The target was a DUF6916 domain-containing protein from an unclassified Caulobacter, possibly a single domain of it: MTLELTADLFDGHVGQTFRVGGVDLTLVLTAVERRAMQAWEAEITSRPPFTLMFRGPADAILPEGLRTLEAEGGPAYDLYIIPTHTPSTAHQNYQAVFN

The starting binder was this nanobody, numbered sequentially along its chain: QVQLVESGGGLVQAGGSLRLSCAASGRSISDYYIGWFRQAPGKERDIVAAIGDDGSKTYYADSVKGRFTISRDNAKNTVYLQMNSLKPEDTAVYYCNANPVGSPSYPGYDSWGQGTQVTVSS

Modelled complex:
């Protein structure tokens, strides 16, 4: 039933705040980073690879895992969220990888 | 997480054939596109062949086209590499690699097997 999630779907959400299901935490989608598809990948997959970059508060780290992220007013997405090394003391970065 | 175990490697004379298997466990391979890679000593790991999640699309490196065939059997949770007309330059450790497709209900990391040695003597 669920259509394939694509980078274009998420471009419209850049800058939006997402509520994380089950916890009192919000993340902001800061970027959709597209990876160049290697020639061999282009022959076997229809979806170009991309990564969603999120930013959250520095003092509340969301552990790696499958999370429901709801944009204000919907829609909601089930995304596997991974905290990344973040040298800033002002925020914590996260990513969701789509290969 | 999906776990991958390669098998079927060994020593073979030039012109011979081997069939490599990549058996998956933990997750169904129907959610993954699969690639076979090889690495000779002192070289980087190179793509050999790849197959899409439904098996309808394949890729072969120029050096193996017409000699190697990749296939998948989702019911057995296994991907194969049939290697015919083997040459000494095919000598390498062969690795399978699984990349998830579609909605990411698990980590977006690819997964690698431990590798299986193929040695082709002249």
């Amino acid at each position: 039933m669920t259509l394939e999630l694509t980078a274009d779907l998420f471009d419209g959400h850049v800058g939006q705040t997402f509520r994380v299901g089950g916890v009192d935490l919000t993340l902001v989608l800061t970027a959709v980073e597209r990876r160049a598809m290697q020639a061999w990948e282009a022959e076997i997959t229809s979806r170009p690879p991309f990564t969603l970059m999120f930013r959250g508060p520095a003092d509340a780290i969301l552990p790696e895992g499958l999370r429901t992220l709801e944009a204000e007013g919907g829609p909601a997405y089930d995304l596997y969220i991974i905290p990344t090394h973040t040298p800033s003391t002002a925020h914590q970065n996260y990513q969701a990888v789509f290969n | 997480q999906v776990q991958l175990v390669e098998s079927g490697g060994g020593l073979v004379q030039a012109g011979g054939s081997l069939r490599l298997s990549c058996a998956a466990s933990g997750r169904s391979i129907s959610d993954y596109y699969i690639g076979w890679f090889r690495q000779a000593p002192g070289k980087e790991r190179d793509i050999v062949a790849a197959i899409g999640d439904d098996g309808s699309k394949t890729y072969y490196a120029d050096s193996v086209k017409g000699r190697f065939t990749i296939s998948r059997d989702n019911a057995k949770n296994t991907v194969y590499l049939q290697m015919n007309s083997l040459k000494p330059e095919d000598t390498a450790v062969y690795y399978c690699n699984a990349n998830p497709v579609g909605s990411p209900s698990y980590p977006g990391y690819d997964s690698w097997g431990q590798g299986t040695q193929v040695t082709v003597s002249s």

All the structures and binding effects here came from computation, and experiments might tell a different story.

The first mutant changed the binder's P to S at position 104, in CDR3, and its predicted binding was on par with that of its parent, the starting design. The proline had only grazed target L66, D78, L79 and Y80. Serine hydrogen-bonded to the backbone of target D78 and rested against F98. Perhaps those gains merely offset the loss of proline's rigidity. The parent stayed.

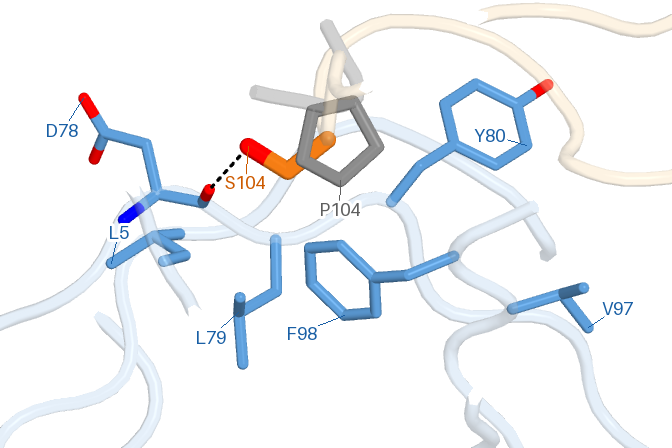
P to S at position 104, with the old side chain gray, the new one orange, and target residues including D78 and F98 blue. These views use one predicted model apiece and draw its polar contacts as dashes; the text goes by what most predictions agree on, which may be fewer bonds.

The next mutant combined A to L at position 50, in CDR2, with S to T at position 103, in CDR3. In silico, its affinity fell far below the parent's. A50 had nestled against target W40 and I44, while S103 had brushed target L5. The mutant could not be placed reliably. Leucine may have been too large for alanine's space, but neither mutation was tested alone, and both were dropped.

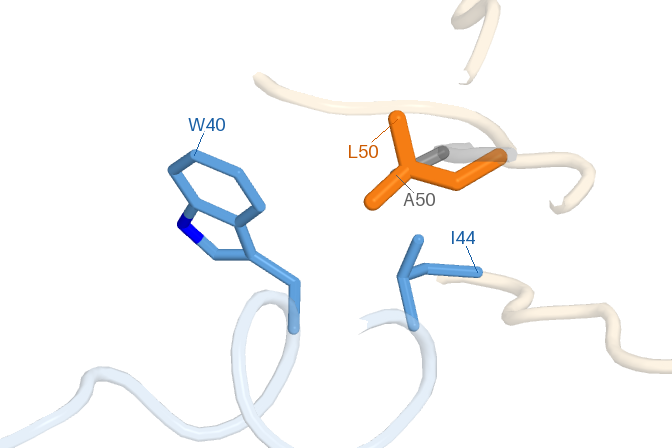
A to L at position 50, beside target W40 and I44.

For G to Y at position 52, in CDR2, together with S to D at position 103, the predicted outcome was a loss of affinity. G52 had been just within reach of target I44, and S103 of target L5. No trustworthy pose emerged, so crowding by the tyrosine ring and repulsion between aspartate and nearby target D78 remained guesses. The parent was kept.

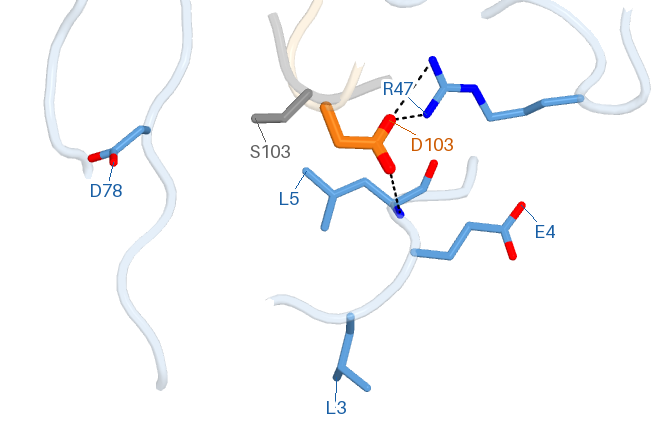
S to D at position 103, with target L5, R47 and D78.

S to N at position 103, paired with Y to G at position 106, was expected to improve binding, and this mutant became the parent. Where serine had hardly engaged, N103 lay against target L79, Y80 and F98 and hydrogen-bonded to the backbones of Y80 and V97. Its own backbone bonded to target R47 and the backbone of V97. Elsewhere in CDR3, the backbone of P100 gained a bond to target N99, and that of V101 to target R47 and N99.

An amide can both donate and accept hydrogen bonds, which suits exposed strand backbone. Position 106 only skimmed target Y80 before and after, but glycine may have let the loop settle differently. This pair alone could not show which mutation mattered.

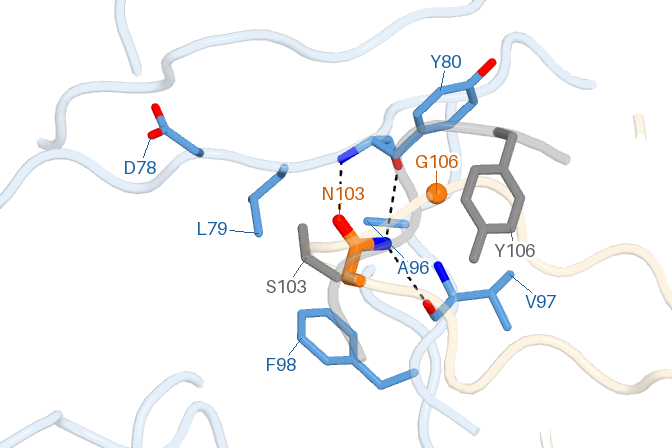
S to N at position 103 and Y to G at position 106 near target Y80, V97 and F98, with the old binder laid onto the new pose.

As long as it carried A to G at position 50 and Y to L at position 59, the binder was predicted to underperform the parent by a wide margin. Both CDR2 residues had pressed on the target's helix, A50 against W40 and I44, and Y59 against W40 and E43. The mutant's pose was uncertain, but removing a methyl group and an aromatic ring plausibly left target W40 poorly covered. Neither mutation was retained.

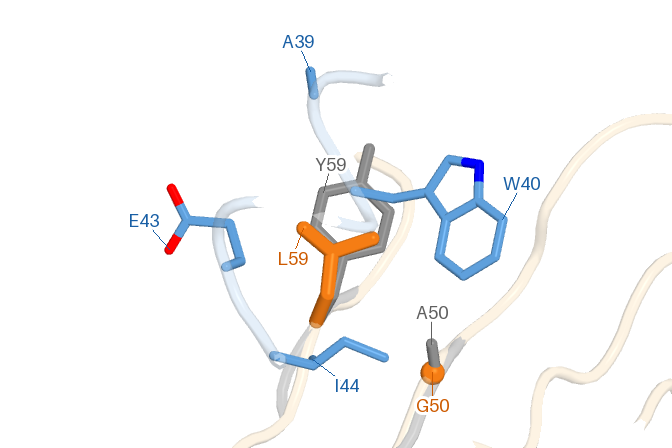
A to G at position 50 and Y to L at position 59, laid onto the parent's pose near target W40, E43 and I44.

With N to L at position 103 and P to V at position 107 applied, modelled binding was reduced, and the pair was set aside. There was no dependable structure to inspect. Leucine could not have supplied asparagine's side-chain bonds to the backbones of target Y80 and V97, and valine replaced a rigid ring that had leaned on Y80. Either change might have unsettled CDR3.

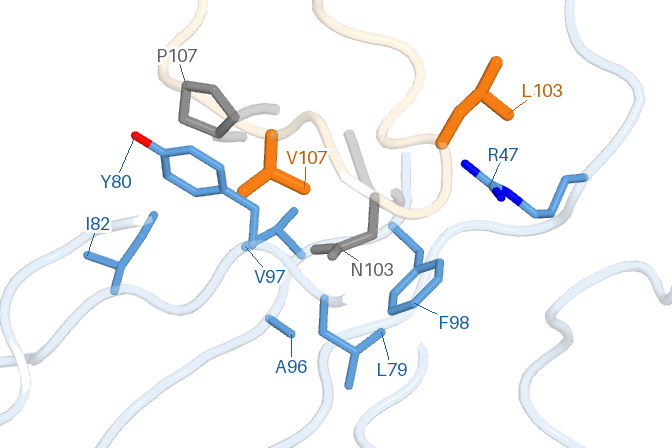
N to L at position 103 and P to V at position 107, laid onto the parent's pose near target Y80, V97 and F98.

Computed binding after G to Y at position 52 and Y to T at position 109 was worse than the parent's. G52 had made glancing contact with target I44, as had Y109, in CDR3, with target E64 and I82. The new contacts could not be established, and the parent stayed. Both mutants containing Y52 had now lost ground, suggesting little room beside the helix, although each carried another mutation.

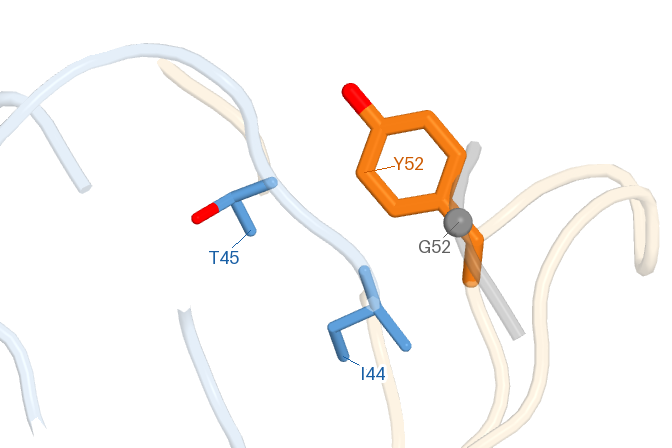
G to Y at position 52, beside target I44 and T45.

Then came P to G at position 104 with P to H at position 107. In silico, affinity declined relative to the parent. Position 104 exchanged faint contacts with target L66 and D78 for a faint one with F98. H107 gave up proline's packing against target Y80 and only grazed V97. Binder V101 lost its backbone bonds to target R47 and N99, and N103 left target L79, although G102 picked up a bond to R47. Removing both prolines probably loosened the loop, and the mutant was discarded.

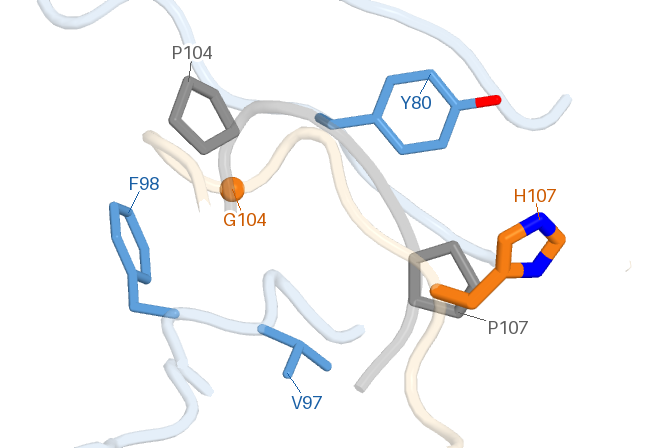
P to G at position 104 and P to H at position 107 near target Y80, V97 and F98, with the old binder laid onto the new pose.

For D to N at position 31, in CDR1, with N to S at position 103, the prediction was essentially no change in affinity, so the parent stood. Neither residue at 31 made steady contact with the target. S103 lacked some of asparagine's contacts, including those with target R47 and L79, yet it still sat against Y80 and F98 and bonded to the backbones of Y80 and V97. The same serine had done little in the starting design, which suggested that G106 had helped bring this part of the loop into place.

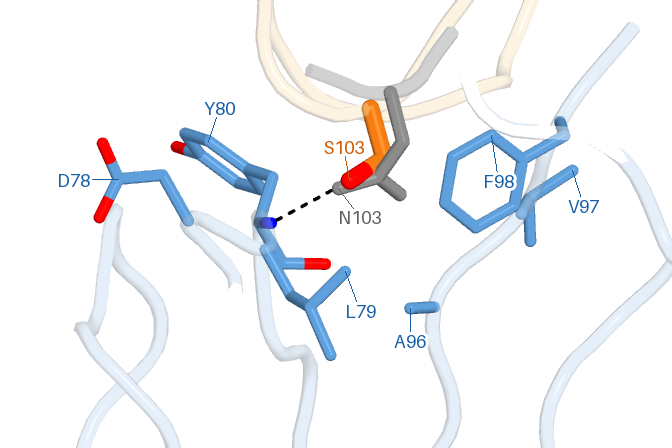
N to S at position 103, with target Y80, V97 and F98.

Y to H at position 33, in CDR1, was expected to leave binding about as it was. Tyrosine had contacted target W40, I44 and T45 and hydrogen-bonded to E41, whereas the smaller histidine kept only the packing against I44. The contacts did not explain why so much could go at so little cost. The parent kept Y33.

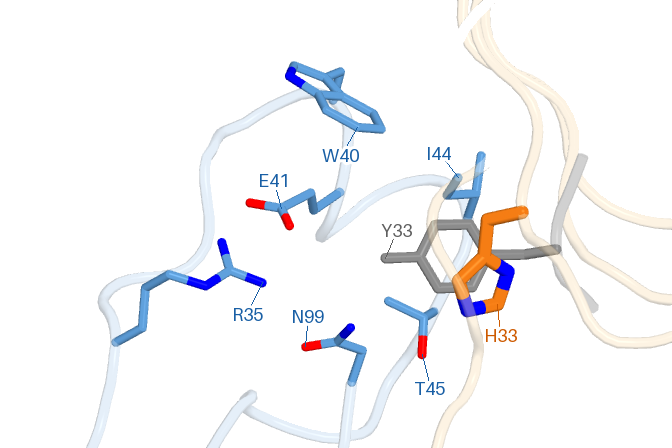
Y to H at position 33, with target W40, E41, I44 and T45.

Carrying K to R at position 57, in CDR2, the binder was predicted to track the parent closely. Both side chains lay against target I44. Each has a long hydrocarbon stem and a positive tip, so they probably did much the same job here. The parent was unchanged.

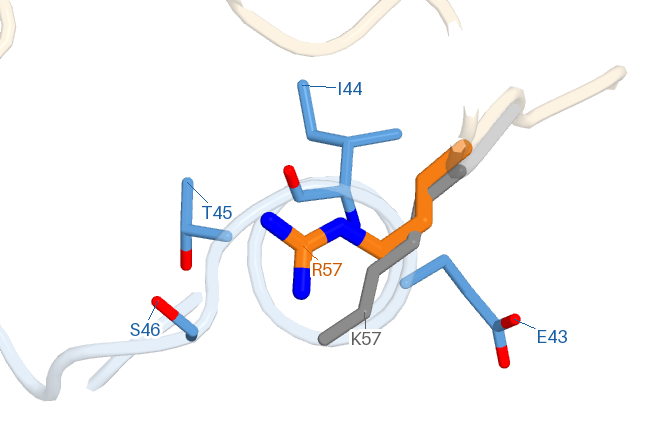
K to R at position 57, with target E43, I44, T45 and S46.

With Y to H at position 59 and P to R at position 107 applied, predicted binding was reduced. Locally, both looked attractive. H59 kept tyrosine's packing against target W40 and E43 and added a hydrogen bond to E43, while R107 traded proline's contact with target Y80 for a salt bridge to E64. But the backbone bonds from binder P100 and V101 to target N99 disappeared, along with the bond from V101 to target R47. Those losses may have outweighed the new polar contacts, and the pair was dropped.

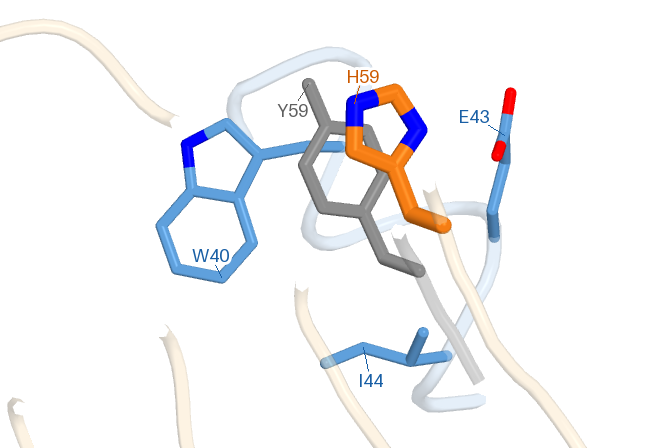
Y to H at position 59, with target W40, E43 and I44.

Modelled binding after T to A at position 58, in CDR2, was on par with the parent's. Threonine had lightly touched target E43 and I44, and alanine brushed only I44. Binder A50 also lost its packing against I44, with no evident penalty. Position 58 seemed peripheral, and T58 stayed.

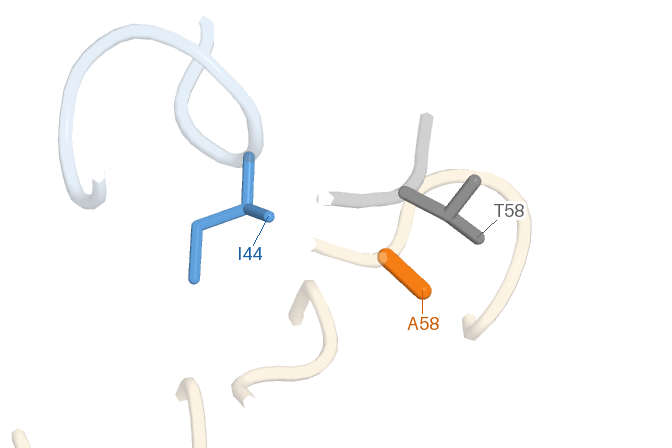
T to A at position 58, beside target I44.

The next mutant changed P to G at position 100, in CDR3. In silico, its affinity improved greatly, and it became the parent. Glycine made the same backbone hydrogen bond to target N99 that proline had. The differences lay elsewhere: binder R27 gained a salt bridge to target E64, and N103 lost its packing against target L79. These shifts did not obviously account for so large a gain. Glycine allows backbone angles that proline forbids, so it may have relieved strain in the bound loop.

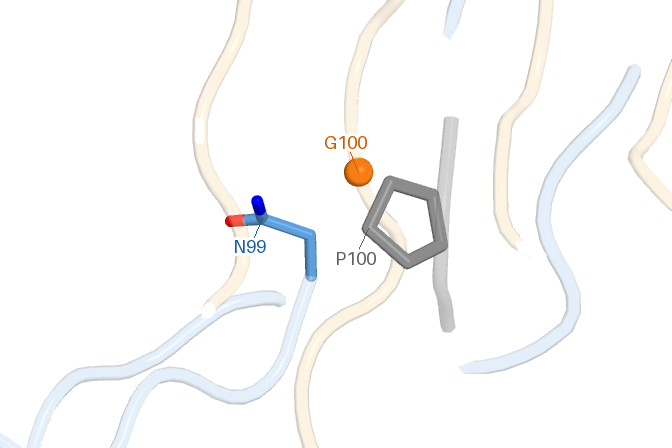
P to G at position 100, beside target N99.

For V to S at position 101 with P to R at position 104, the predicted outcome was a large loss of affinity. The backbone of V101 had bonded to target R47 and N99, but S101 scarcely reached N99. R104 settled against target Y80, which proline had only skimmed, while binder G102 bonded to the backbone of target N99 and S105 met target V97. Meanwhile, N103 lost its backbone bonds to target R47 and V97, and P107 came off Y80. The loop appeared to have slipped into a poorer arrangement, and neither mutation was kept.

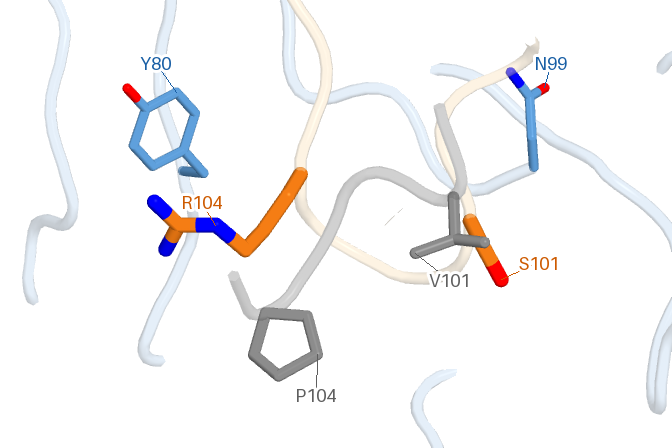
V to S at position 101 and P to R at position 104, with target Y80 and N99.

K to R at position 57, this time with N to T at the binder's position 99, was expected to improve binding, and both passed into a new parent. Lysine had rested on target I44 alone, whereas arginine spread across E43, I44 and S46. In CDR3, the binder's N99 had barely reached target W40, while the compact, branched threonine fitted against the target's own N99. Arginine's earlier neutral result pointed toward T99 or the combination, but the parent had changed since then, so the credit remained uncertain.

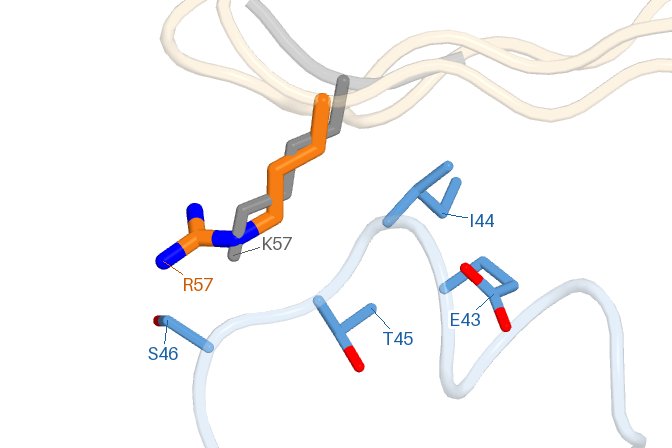
K to R at position 57, alongside target E43, I44, T45 and S46.

As long as it included V to Q at position 101 and G to W at position 108, the binder was predicted to fall far short of the parent. Q101 preserved valine's backbone bonds to target R47 and N99. W108 lay against target I82 and V97, but glycine's backbone bond to N99 was gone. Binder Y33 also switched its hydrogen bond from target E41 to the backbone of N99. The bulky indole may have displaced the loop, although glutamine could have contributed. Both were dropped.

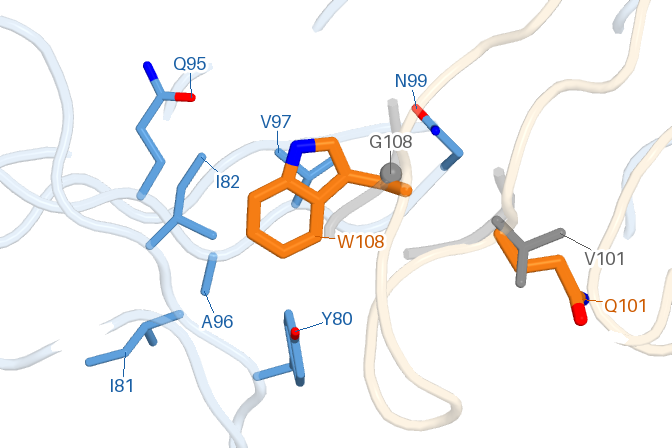
V to Q at position 101 and G to W at position 108, with target I82, V97 and N99.

The best design overall therefore carried K to R at position 57, N to T at position 99, P to G at position 100, S to N at position 103 and Y to G at position 106. It was predicted to bind far better than the starting nanobody, and its interface was modelled with confidence.

Its sequence was: QVQLVESGGGLVQAGGSLRLSCAASGRSISDYYIGWFRQAPGKERDIVAAIGDDGSRTYYADSVKGRFTISRDNAKNTVYLQMNSLKPEDTAVYYCNATGVGNPSGPGYDSWGQGTQVTVSS

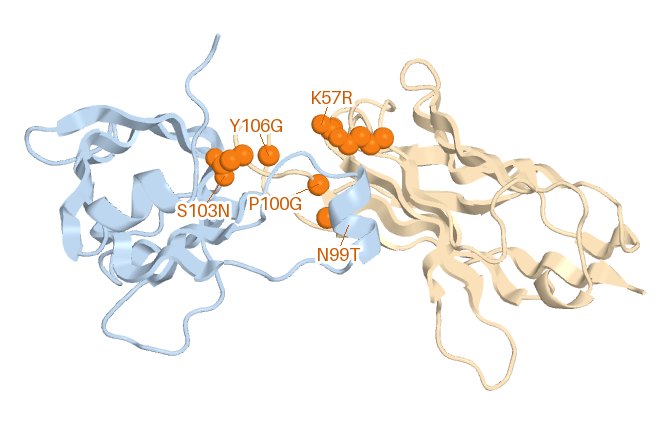
The whole final complex, with the target pale blue, the binder pale orange, and side chains that differ from the start as orange spheres.

So what did this target want from a binder? The predictions favored a grip on two surfaces. At the target's helix, binder Y33, A50 and Y59 joined framework F37 and I47 around target W40, while Y33, A50 and R57 covered I44. The preferred pattern was aromatic and hydrophobic packing, with small residues at 50 and 52 and a long side chain at 57. Histidine was tolerated at 33, and alanine at 58.

At the target's strands and neighbouring loops, the predictions favored a CDR3 shaped to offer its backbone. Binder G100, V101 and G108 bonded to target N99, with T99 packed alongside, and V101 and N103 bonded to target R47. A small polar residue at 103, asparagine or serine, suited the backbones of target Y80 and V97. Binder P107 rested on target Y80, and Y109 lay against target I82 and bonded to E64.

Flexibility seemed useful only in particular places: the models favored glycine at 100, and probably at 106, but proline at 107. The changes to avoid, all inferred from paired mutations, were adding bulk at 50, 52 or 108, thinning the packing around target W40, and replacing V101 or P107. Above all, a new side-chain contact was a poor predicted trade whenever it came at the expense of the loop's backbone hydrogen bonds.